# A nanobody against a DUF4240 domain-containing protein

The target is a DUF4240 domain-containing protein from Enterobacterales.

Target sequence: MIKNNQLKDGLVFVNEENPSESVMVNFFTWVNLIKGVMVFYGKKTEEEAQTIISNAPLLSIPPKNYFEACLLGHEDEYYWAMVMSHGDRYFEKGFSYTAPDDYFEWESKYIKDHNLEKNTLIFND

Starting nanobody, numbered sequentially along the chain: QLQLVESGGGLVQAGGSMRLSCAASRNIRNARLGWHRQAPGKQRELVAKIFAIIPLYADSVKGRFTISRDNTKNTVYLQMNSLKVEDTAVYYCAATELRSPDIYWGQGTQVTVSS

Computed backbone of the complex, before any changes:
Amino acid sequence: MIKNNQLKDGLVFVNEENPSESVMVNFFTWVNLIKGVMVFYGKKTEEEAQTIISNAPLLSIPPKNYFEACLLGHEDEYYWAMVMSHGDRYFEKGFSYTAPDDYFEWESKYIKDHNLEKNTLIFND
Amino acid sequence: QLQLVESGGGLVQAGGSMRLSCAASRNIRNARLGWHRQAPGKQRELVAKIFAIIPLYADSVKGRFTISRDNTKNTVYLQMNSLKVEDTAVYYCAATELRSPDIYWGQGTQVTVSS
């Protein structure tokens, strides 16, 4: 689990073009879930995964506005983990192109075991 | 269960415009939404997708097609301009929700571009 004062859950961003819309980003949860995927599915050590995260602005700098928050959800956490670990063509290296069949079962257990939030992005209407 | 119903397809001359609509049976705020198309004898391909305010387009349609959504109407749109005969296909609306493995598909709507 990543312990960093810069990584927080509950970050709220309002869509300035439509202020009735907002999103809450559980950024600590999002980054830690991606780290878990890097280790379990991406076959990285904990130390290798942490190094990748520390060097990736998307994974180490919180979103600053609604647009950046939405970018985090455009692809799933498995995709982000694999691309960051193994590059755009990770599926040519023996990794599944999409999240494996057991992914959501694994994800649920991981979230529970690490006391993470149930959701990474939550849109408020 | 999420139901998707496409509308707006039909016959159009090359160079023309057409707008497709996809009505969802419930709130789509947390969904990744997209349009795919399948021409006869070809594999289904992504045309455009959108999450929240973030669109992404296939290279073949960039600058000509625009995906948009209206969450108050639970509807996603595909505005197609400068249509080419190569755009002829059945267009499908697709949705996936956050934290779910399920993919929902509409029934498809035919778009035919004549020269």

All structures and binding outcomes here are computational predictions, and none has been measured.

## CDR1, CDR3 and the target's acidic residues

Trial 1 makes the binder substitutions N27→T, R32→D and R99→A, and ranks far lower than the starting design, which remains the incumbent. In that design, N27 has no stable contact. R32 in CDR1 hydrogen-bonds to the backbone of target G73, H74 and E75 and lies against D76, while R99 in CDR3 forms salt bridges with target E77 and E107. The variant cannot be placed reliably on the target. Losing both arginines and bringing a carboxylate to an acidic surface is a plausible cause, but no single substitution is isolated.

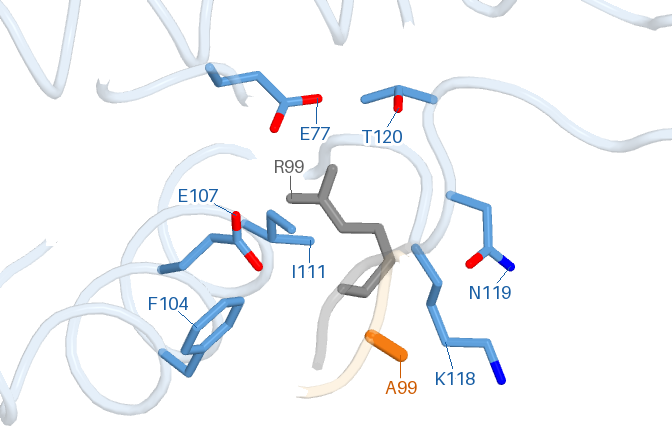
R99→A is laid onto the earlier pose near target E77, F104 and E107, with the old side chain gray, the new one orange and target residues blue. These views use one predicted model apiece and draw its polar contacts as dashes; the text follows the consensus of the predictions, so the two can differ.

## CDR2 and the target's C-terminal end

In trial 2, A52→R ranks higher. The alanine in CDR2 rests against target C70 and F123. Arginine keeps those contacts and adds a salt bridge to target D125, which probably outweighs the loss of packing between binder R29 and target F123, and between binder F51 and target L121. Arginine suits such a site because it offers a hydrocarbon stem with a charged tip. R52 is carried forward.

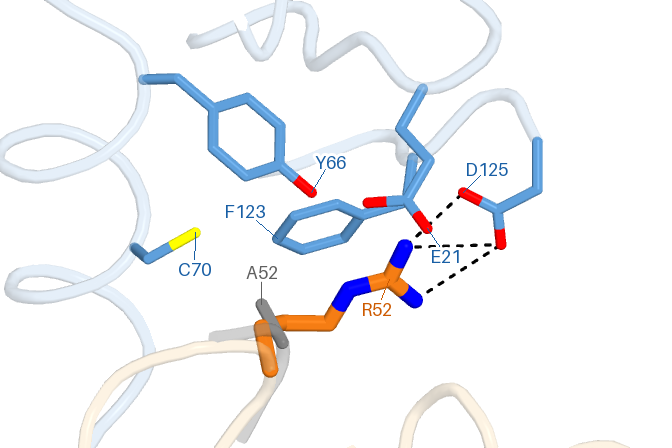
A52→R is shown with target C70, F123 and D125.

## Around target H74 and E107

Trial 3 combines R32→S, F51→W and I53→L, and ranks far lower than the incumbent. W51 meets the same target residues as F51 (C70, G73, H74 and F123), and L53 stays against target Y66 and F67. S32, however, keeps none of the arginine's contacts. Binder K49 also loses target H74 and E75, and binder I54 loses its backbone hydrogen bond to H74. The unravelling of this polar network probably explains the drop, though any of the substitutions could contribute.

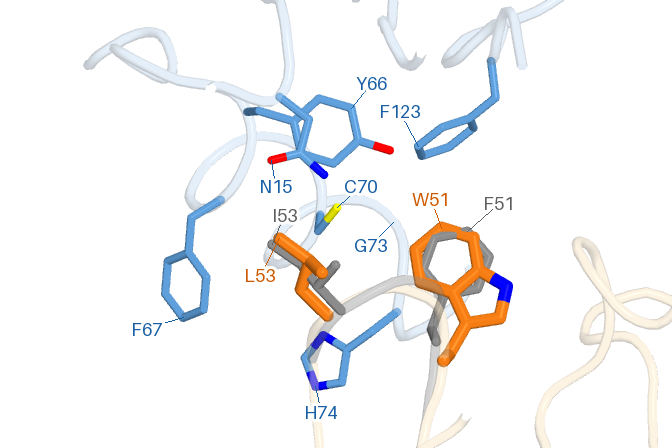
F51→W and I53→L appear beside target Y66, F67, C70, H74 and F123.

With R99→G, trial 4 ranks about level with the incumbent and is not kept. In the incumbent, R99 pairs with target E107 and hydrogen-bonds to the backbone of target K118, whereas glycine only grazes target F104. A modelled salt bridge can thus be dispensable, perhaps because its attraction scarcely repays the cost of displacing water and fixing a long side chain.

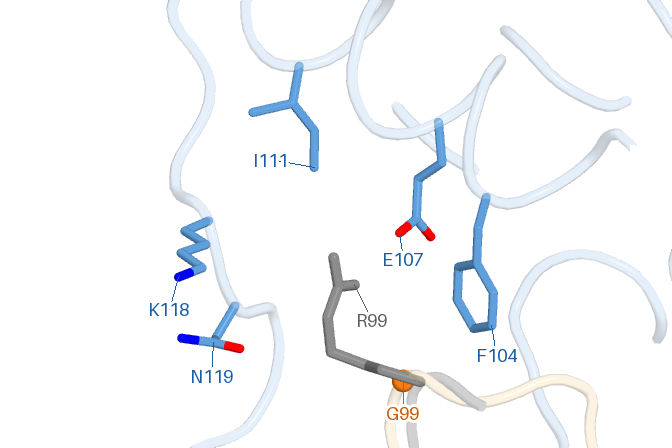
R99→G is shown near target F104, E107 and K118.

## CDR2 against the target surface from Y66 to H74

Trial 5, F51→P, ranks far lower. The phenylalanine ring spans target C70, G73, H74 and F123, and the proline variant has no dependable pose. Proline both removes that broad surface and constrains the backbone, and either effect could be responsible.

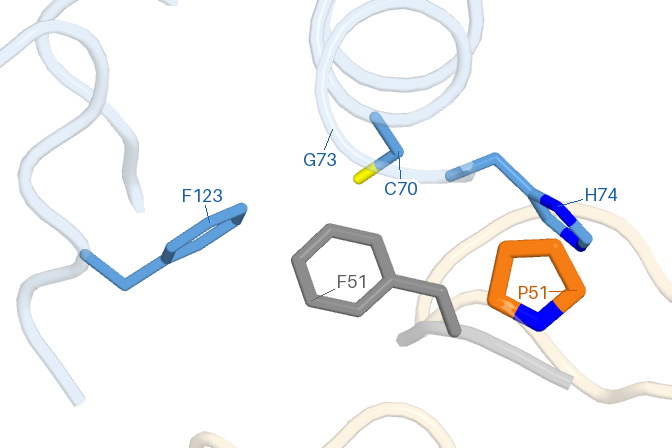
F51→P is laid onto the earlier pose among target C70, G73, H74 and F123.

F51→S, I54→D and P101→L come together in trial 6, which ranks far lower. In the incumbent, I54 joins F51 on the target's largely nonpolar patch, touching F67, C70, L71 and H74, while binder P101 leans on target F104. The variant's placement is too uncertain to give new contacts. A small polar group and a buried charge would both suit this patch poorly, but their effects cannot be separated from that of L101.

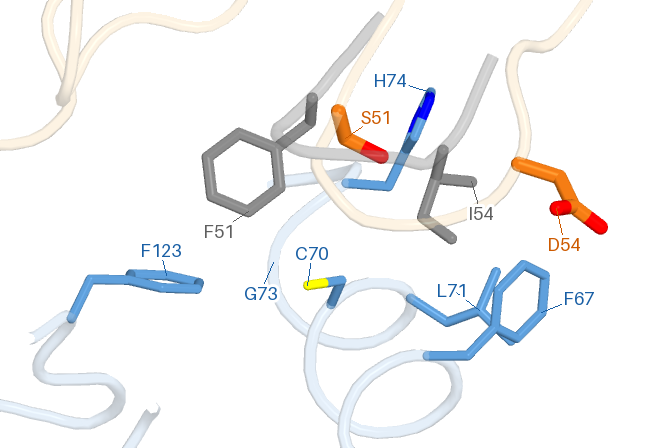
F51→S and I54→D are overlaid on the earlier pose with target F67, C70, L71, H74 and F123.

Trial 7 tests F51→N alone and ranks far lower. No reliable arrangement of the complex emerges. Asparagine lacks proline's backbone constraint, so the result points to the side chain itself: a short polar amide seems unable to replace the ring between target C70, H74 and F123.

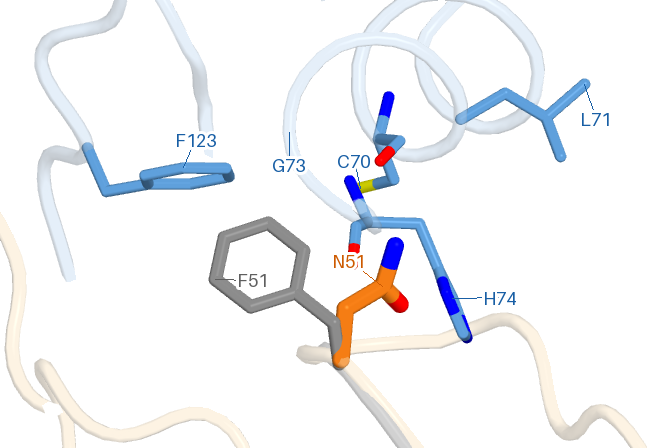
F51→N is placed on the earlier pose beside target C70, G73, H74 and F123.

The substitutions R32→K, I53→V and I54→L rank lower in trial 8. K32 still touches target H74 but loses the hydrogen bonds to the target backbone. V53 retains target Y66 and F67, and L54 loses F67 while keeping its other contacts. Arginine's flat guanidinium can donate hydrogen bonds over a wider span than lysine's amine, so charge alone may be insufficient at position 32. The altered packing at 54 may also contribute.

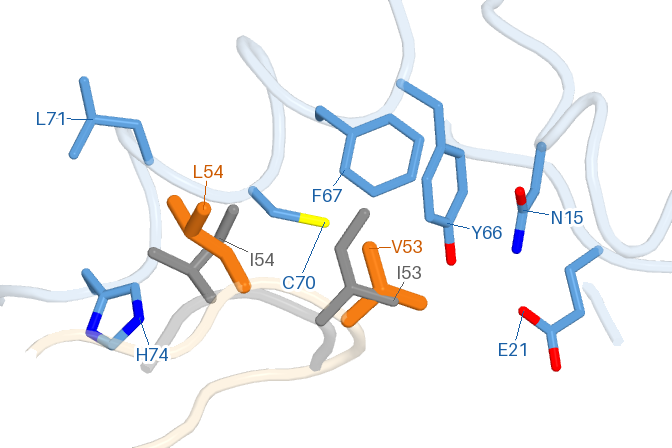
I54→L and I53→V are shown with target Y66, F67, C70, L71 and H74.

In trial 9, F51→L ranks far lower. Leucine reaches target G73, H74 and F123 but no longer C70. A new hydrogen bond from binder R52 to target Y66 and a salt bridge from binder R99 to target E77 do not compensate. Hydrophobicity alone appears inadequate here, and the size and flat face of the ring probably matter.

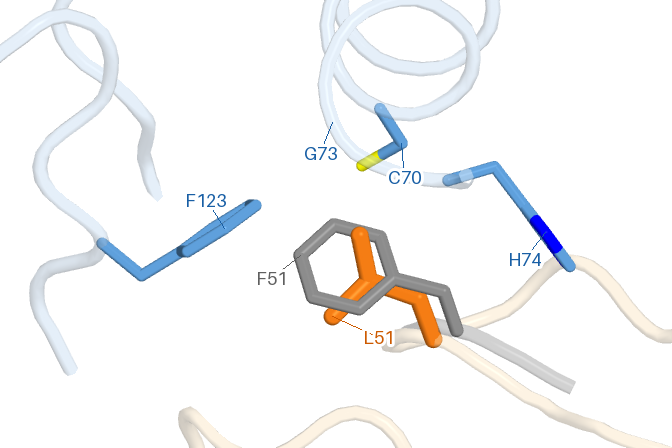
F51→L appears among target C70, G73, H74 and F123.

Trial 10 introduces I54→P and ranks far lower. Besides its nonpolar contacts, I54 makes a hydrogen bond from its backbone to target H74. The variant yields no trustworthy pose. Proline has no amide hydrogen and restricts the shape of the loop, so it could disrupt both that bond and the neighbouring packing.

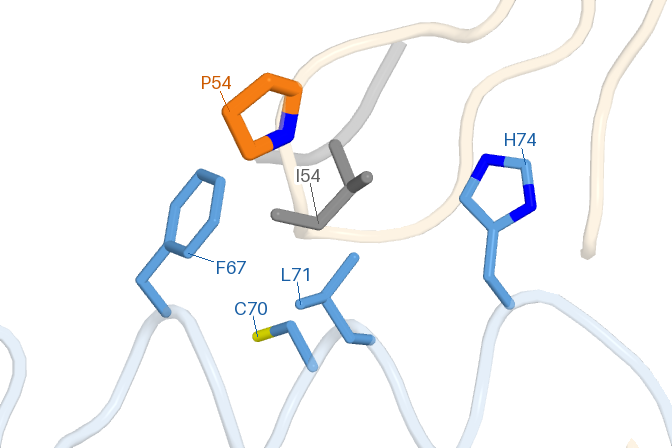
I54→P is laid onto the earlier pose with target F67, C70, L71 and H74.

Combining R52→V, I53→V and R99→N, trial 11 ranks far lower. V52 keeps target C70 and F123 and picks up Y66, but loses the salt bridge to D125. V53 holds only target F67, and N99 trades target E107 and K118 for a hydrogen bond to N119. Binder R29 and N30 gain contacts with target E21 and F123, respectively. Since position 99 tolerates glycine, the CDR2 substitutions are the likelier cause, although this trial does not isolate them.

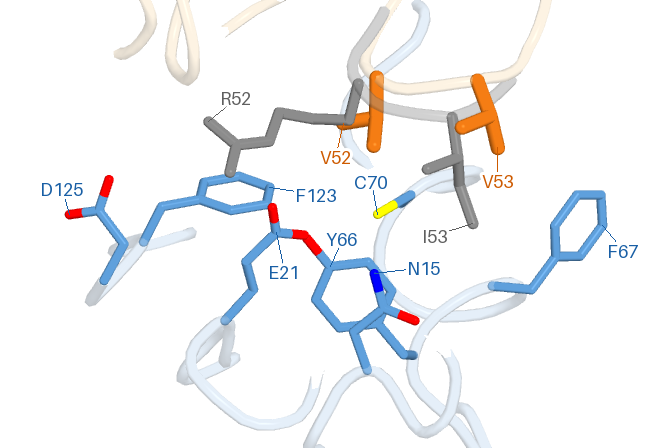
R52→V and I53→V are shown with target Y66, F67, C70, F123 and D125.

Trial 12, I54→V, ranks higher and becomes the incumbent. Valine touches the same target residues as isoleucine (F67, C70, L71 and H74) and keeps the backbone hydrogen bond. The contacts therefore do not explain the gain. Possibly the smaller side chain, still β-branched, fits with less strain.

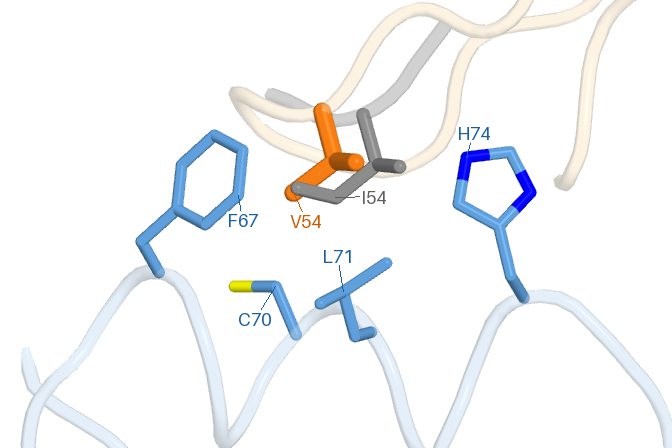
I54→V appears against target F67, C70, L71 and H74.

## CDR3 and the acidic surface

Trial 13 makes the binder substitutions L33→V, T96→R and R99→K, and ranks higher. All three are carried forward. Binder position 33 has no stable target contact before or after. T96 has none either, but R96 forms a salt bridge with target D76. K99 keeps the arginine's contacts with target F104 and E107 and adds a salt bridge to E77. Binder R32 now also pairs with D76, while losing its hydrogen bond to the H74 backbone. Fuller pairing with the target's acids is a reasonable explanation, but the credit belongs to the set.

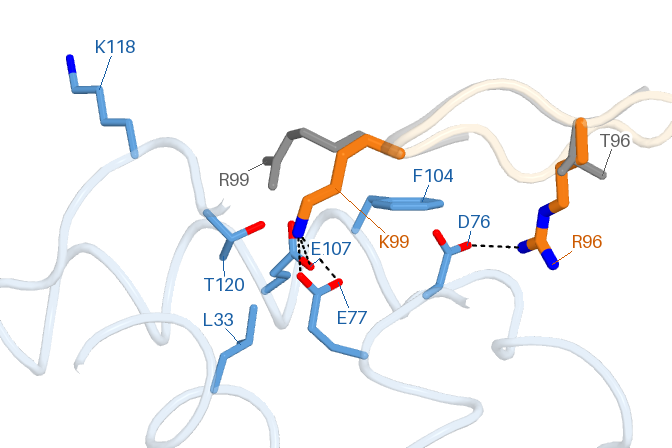
R99→K and T96→R are shown with target D76, E77, F104 and E107.

## Binder position 52 and target D125

R52→K leaves the ranking essentially unchanged in trial 14, so R52 stays. Lysine reproduces the packing against target C70 and F123 and the salt bridge to D125, and binder R32 regains its hydrogen bond to the target H74 backbone. Either long, positive side chain seems to serve at position 52.

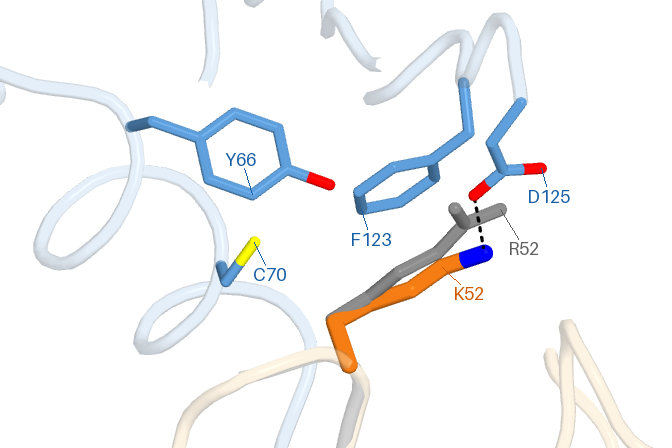
R52→K appears beside target C70, F123 and D125.

In trial 15, R52→M ranks lower. Methionine still lies against target C70 and F123 but cannot form the salt bridge to D125. Taken with the alanine and lysine results, this suggests that the charge contributes something that length alone cannot.

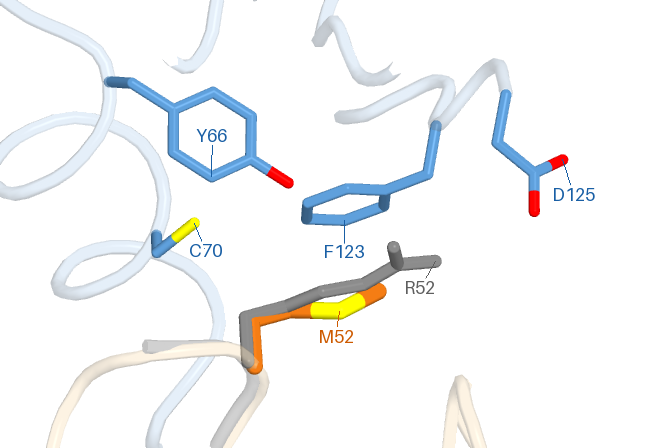
R52→M is shown beside target C70, F123 and D125.

## CDR2 and its neighbours

Trial 16 combines I53→V, L56→F and I103→T, and ranks roughly the same as the incumbent, which is retained. V53 keeps target Y66 and F67 and adds C70. F56 only brushes target H74, where leucine rests against it, and position 103 makes no lasting contact in either form. Binder R32 exchanges its salt bridge with target D76 for a hydrogen bond to the H74 backbone. These substitutions may each be tolerated, or small gains and losses may cancel.

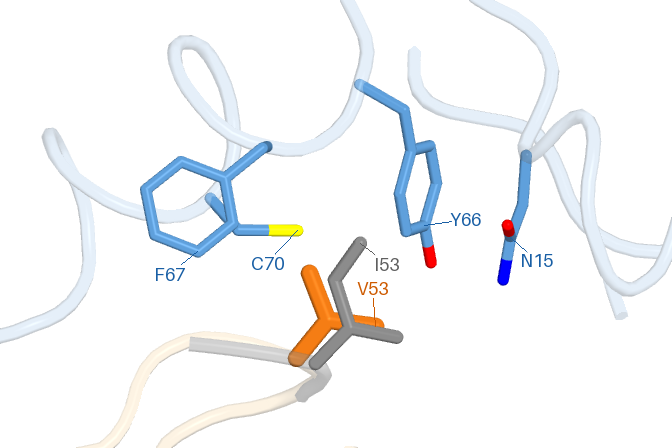
I53→V appears with target Y66, F67 and C70.

With N30→W, K49→H and F51→N, trial 17 ranks far lower. In the incumbent, N30 only skims target F123, while K49 hydrogen-bonds to the backbone of target H74 and forms a salt bridge with E75. The variant has no well-defined pose. F51→N alone produces a similar result in trial 7 and may suffice here, so little can be concluded about positions 30 and 49.

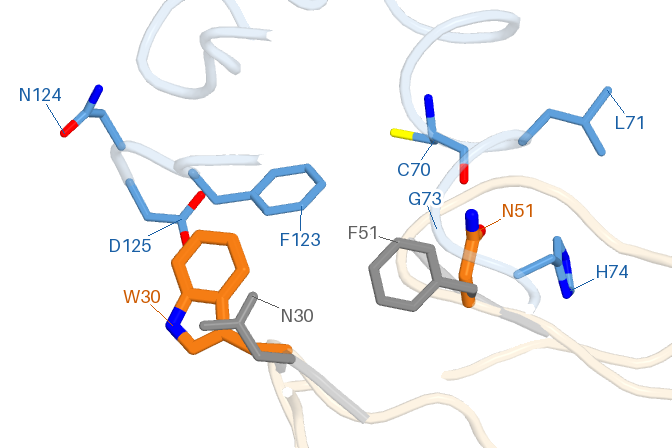
F51→N and N30→W are overlaid on the earlier pose near target C70, H74, F123 and D125.

## The whole interface

The best design comes from trial 13 and ranks far higher than the start, with a confidently predicted interface. It carries L33→V, A52→R, I54→V, T96→R and R99→K.

Final sequence: QLQLVESGGGLVQAGGSMRLSCAASRNIRNARVGWHRQAPGKQRELVAKIFRIVPLYADSVKGRFTISRDNTKNTVYLQMNSLKVEDTAVYYCAARELKSPDIYWGQGTQVTVSS

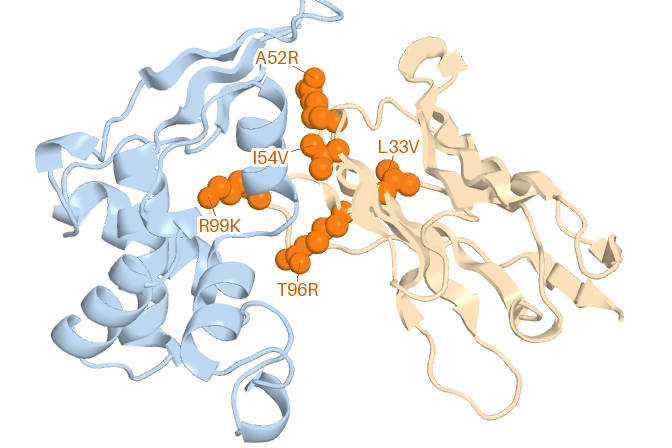
The final complex shows the target in pale blue and the binder in pale orange, with side chains that differ from the start as orange spheres.

The predictions favor a nonpolar CDR2 core against target Y66, F67, C70, L71, H74 and F123. At its centre is binder F51, where every replacement tried alone ranks far lower; tryptophan appears only in a combination that also ranks far lower. Position 54 favors a compact, branched side chain, valine over isoleucine, with its backbone free to bond to target H74. An aliphatic residue at 53 covers target Y66 and F67.

Around this core, the predictions favor positive side chains facing the target's acids. The clearest case is arginine or lysine at binder position 52, reaching target D125. Binder R32 and K49 engage the target from G73 to D76, and R96 pairs with D76, although the evidence for these comes only from combined substitutions. Position 99 appears more forgiving, with lysine reaching target E77 and E107.

For predicted binding, the things to avoid are losing the ring at 51, placing proline at 51 or 54, and removing the charge at 52. Replacing R32 or introducing an acid at 54 also looks unfavorable, with less certainty.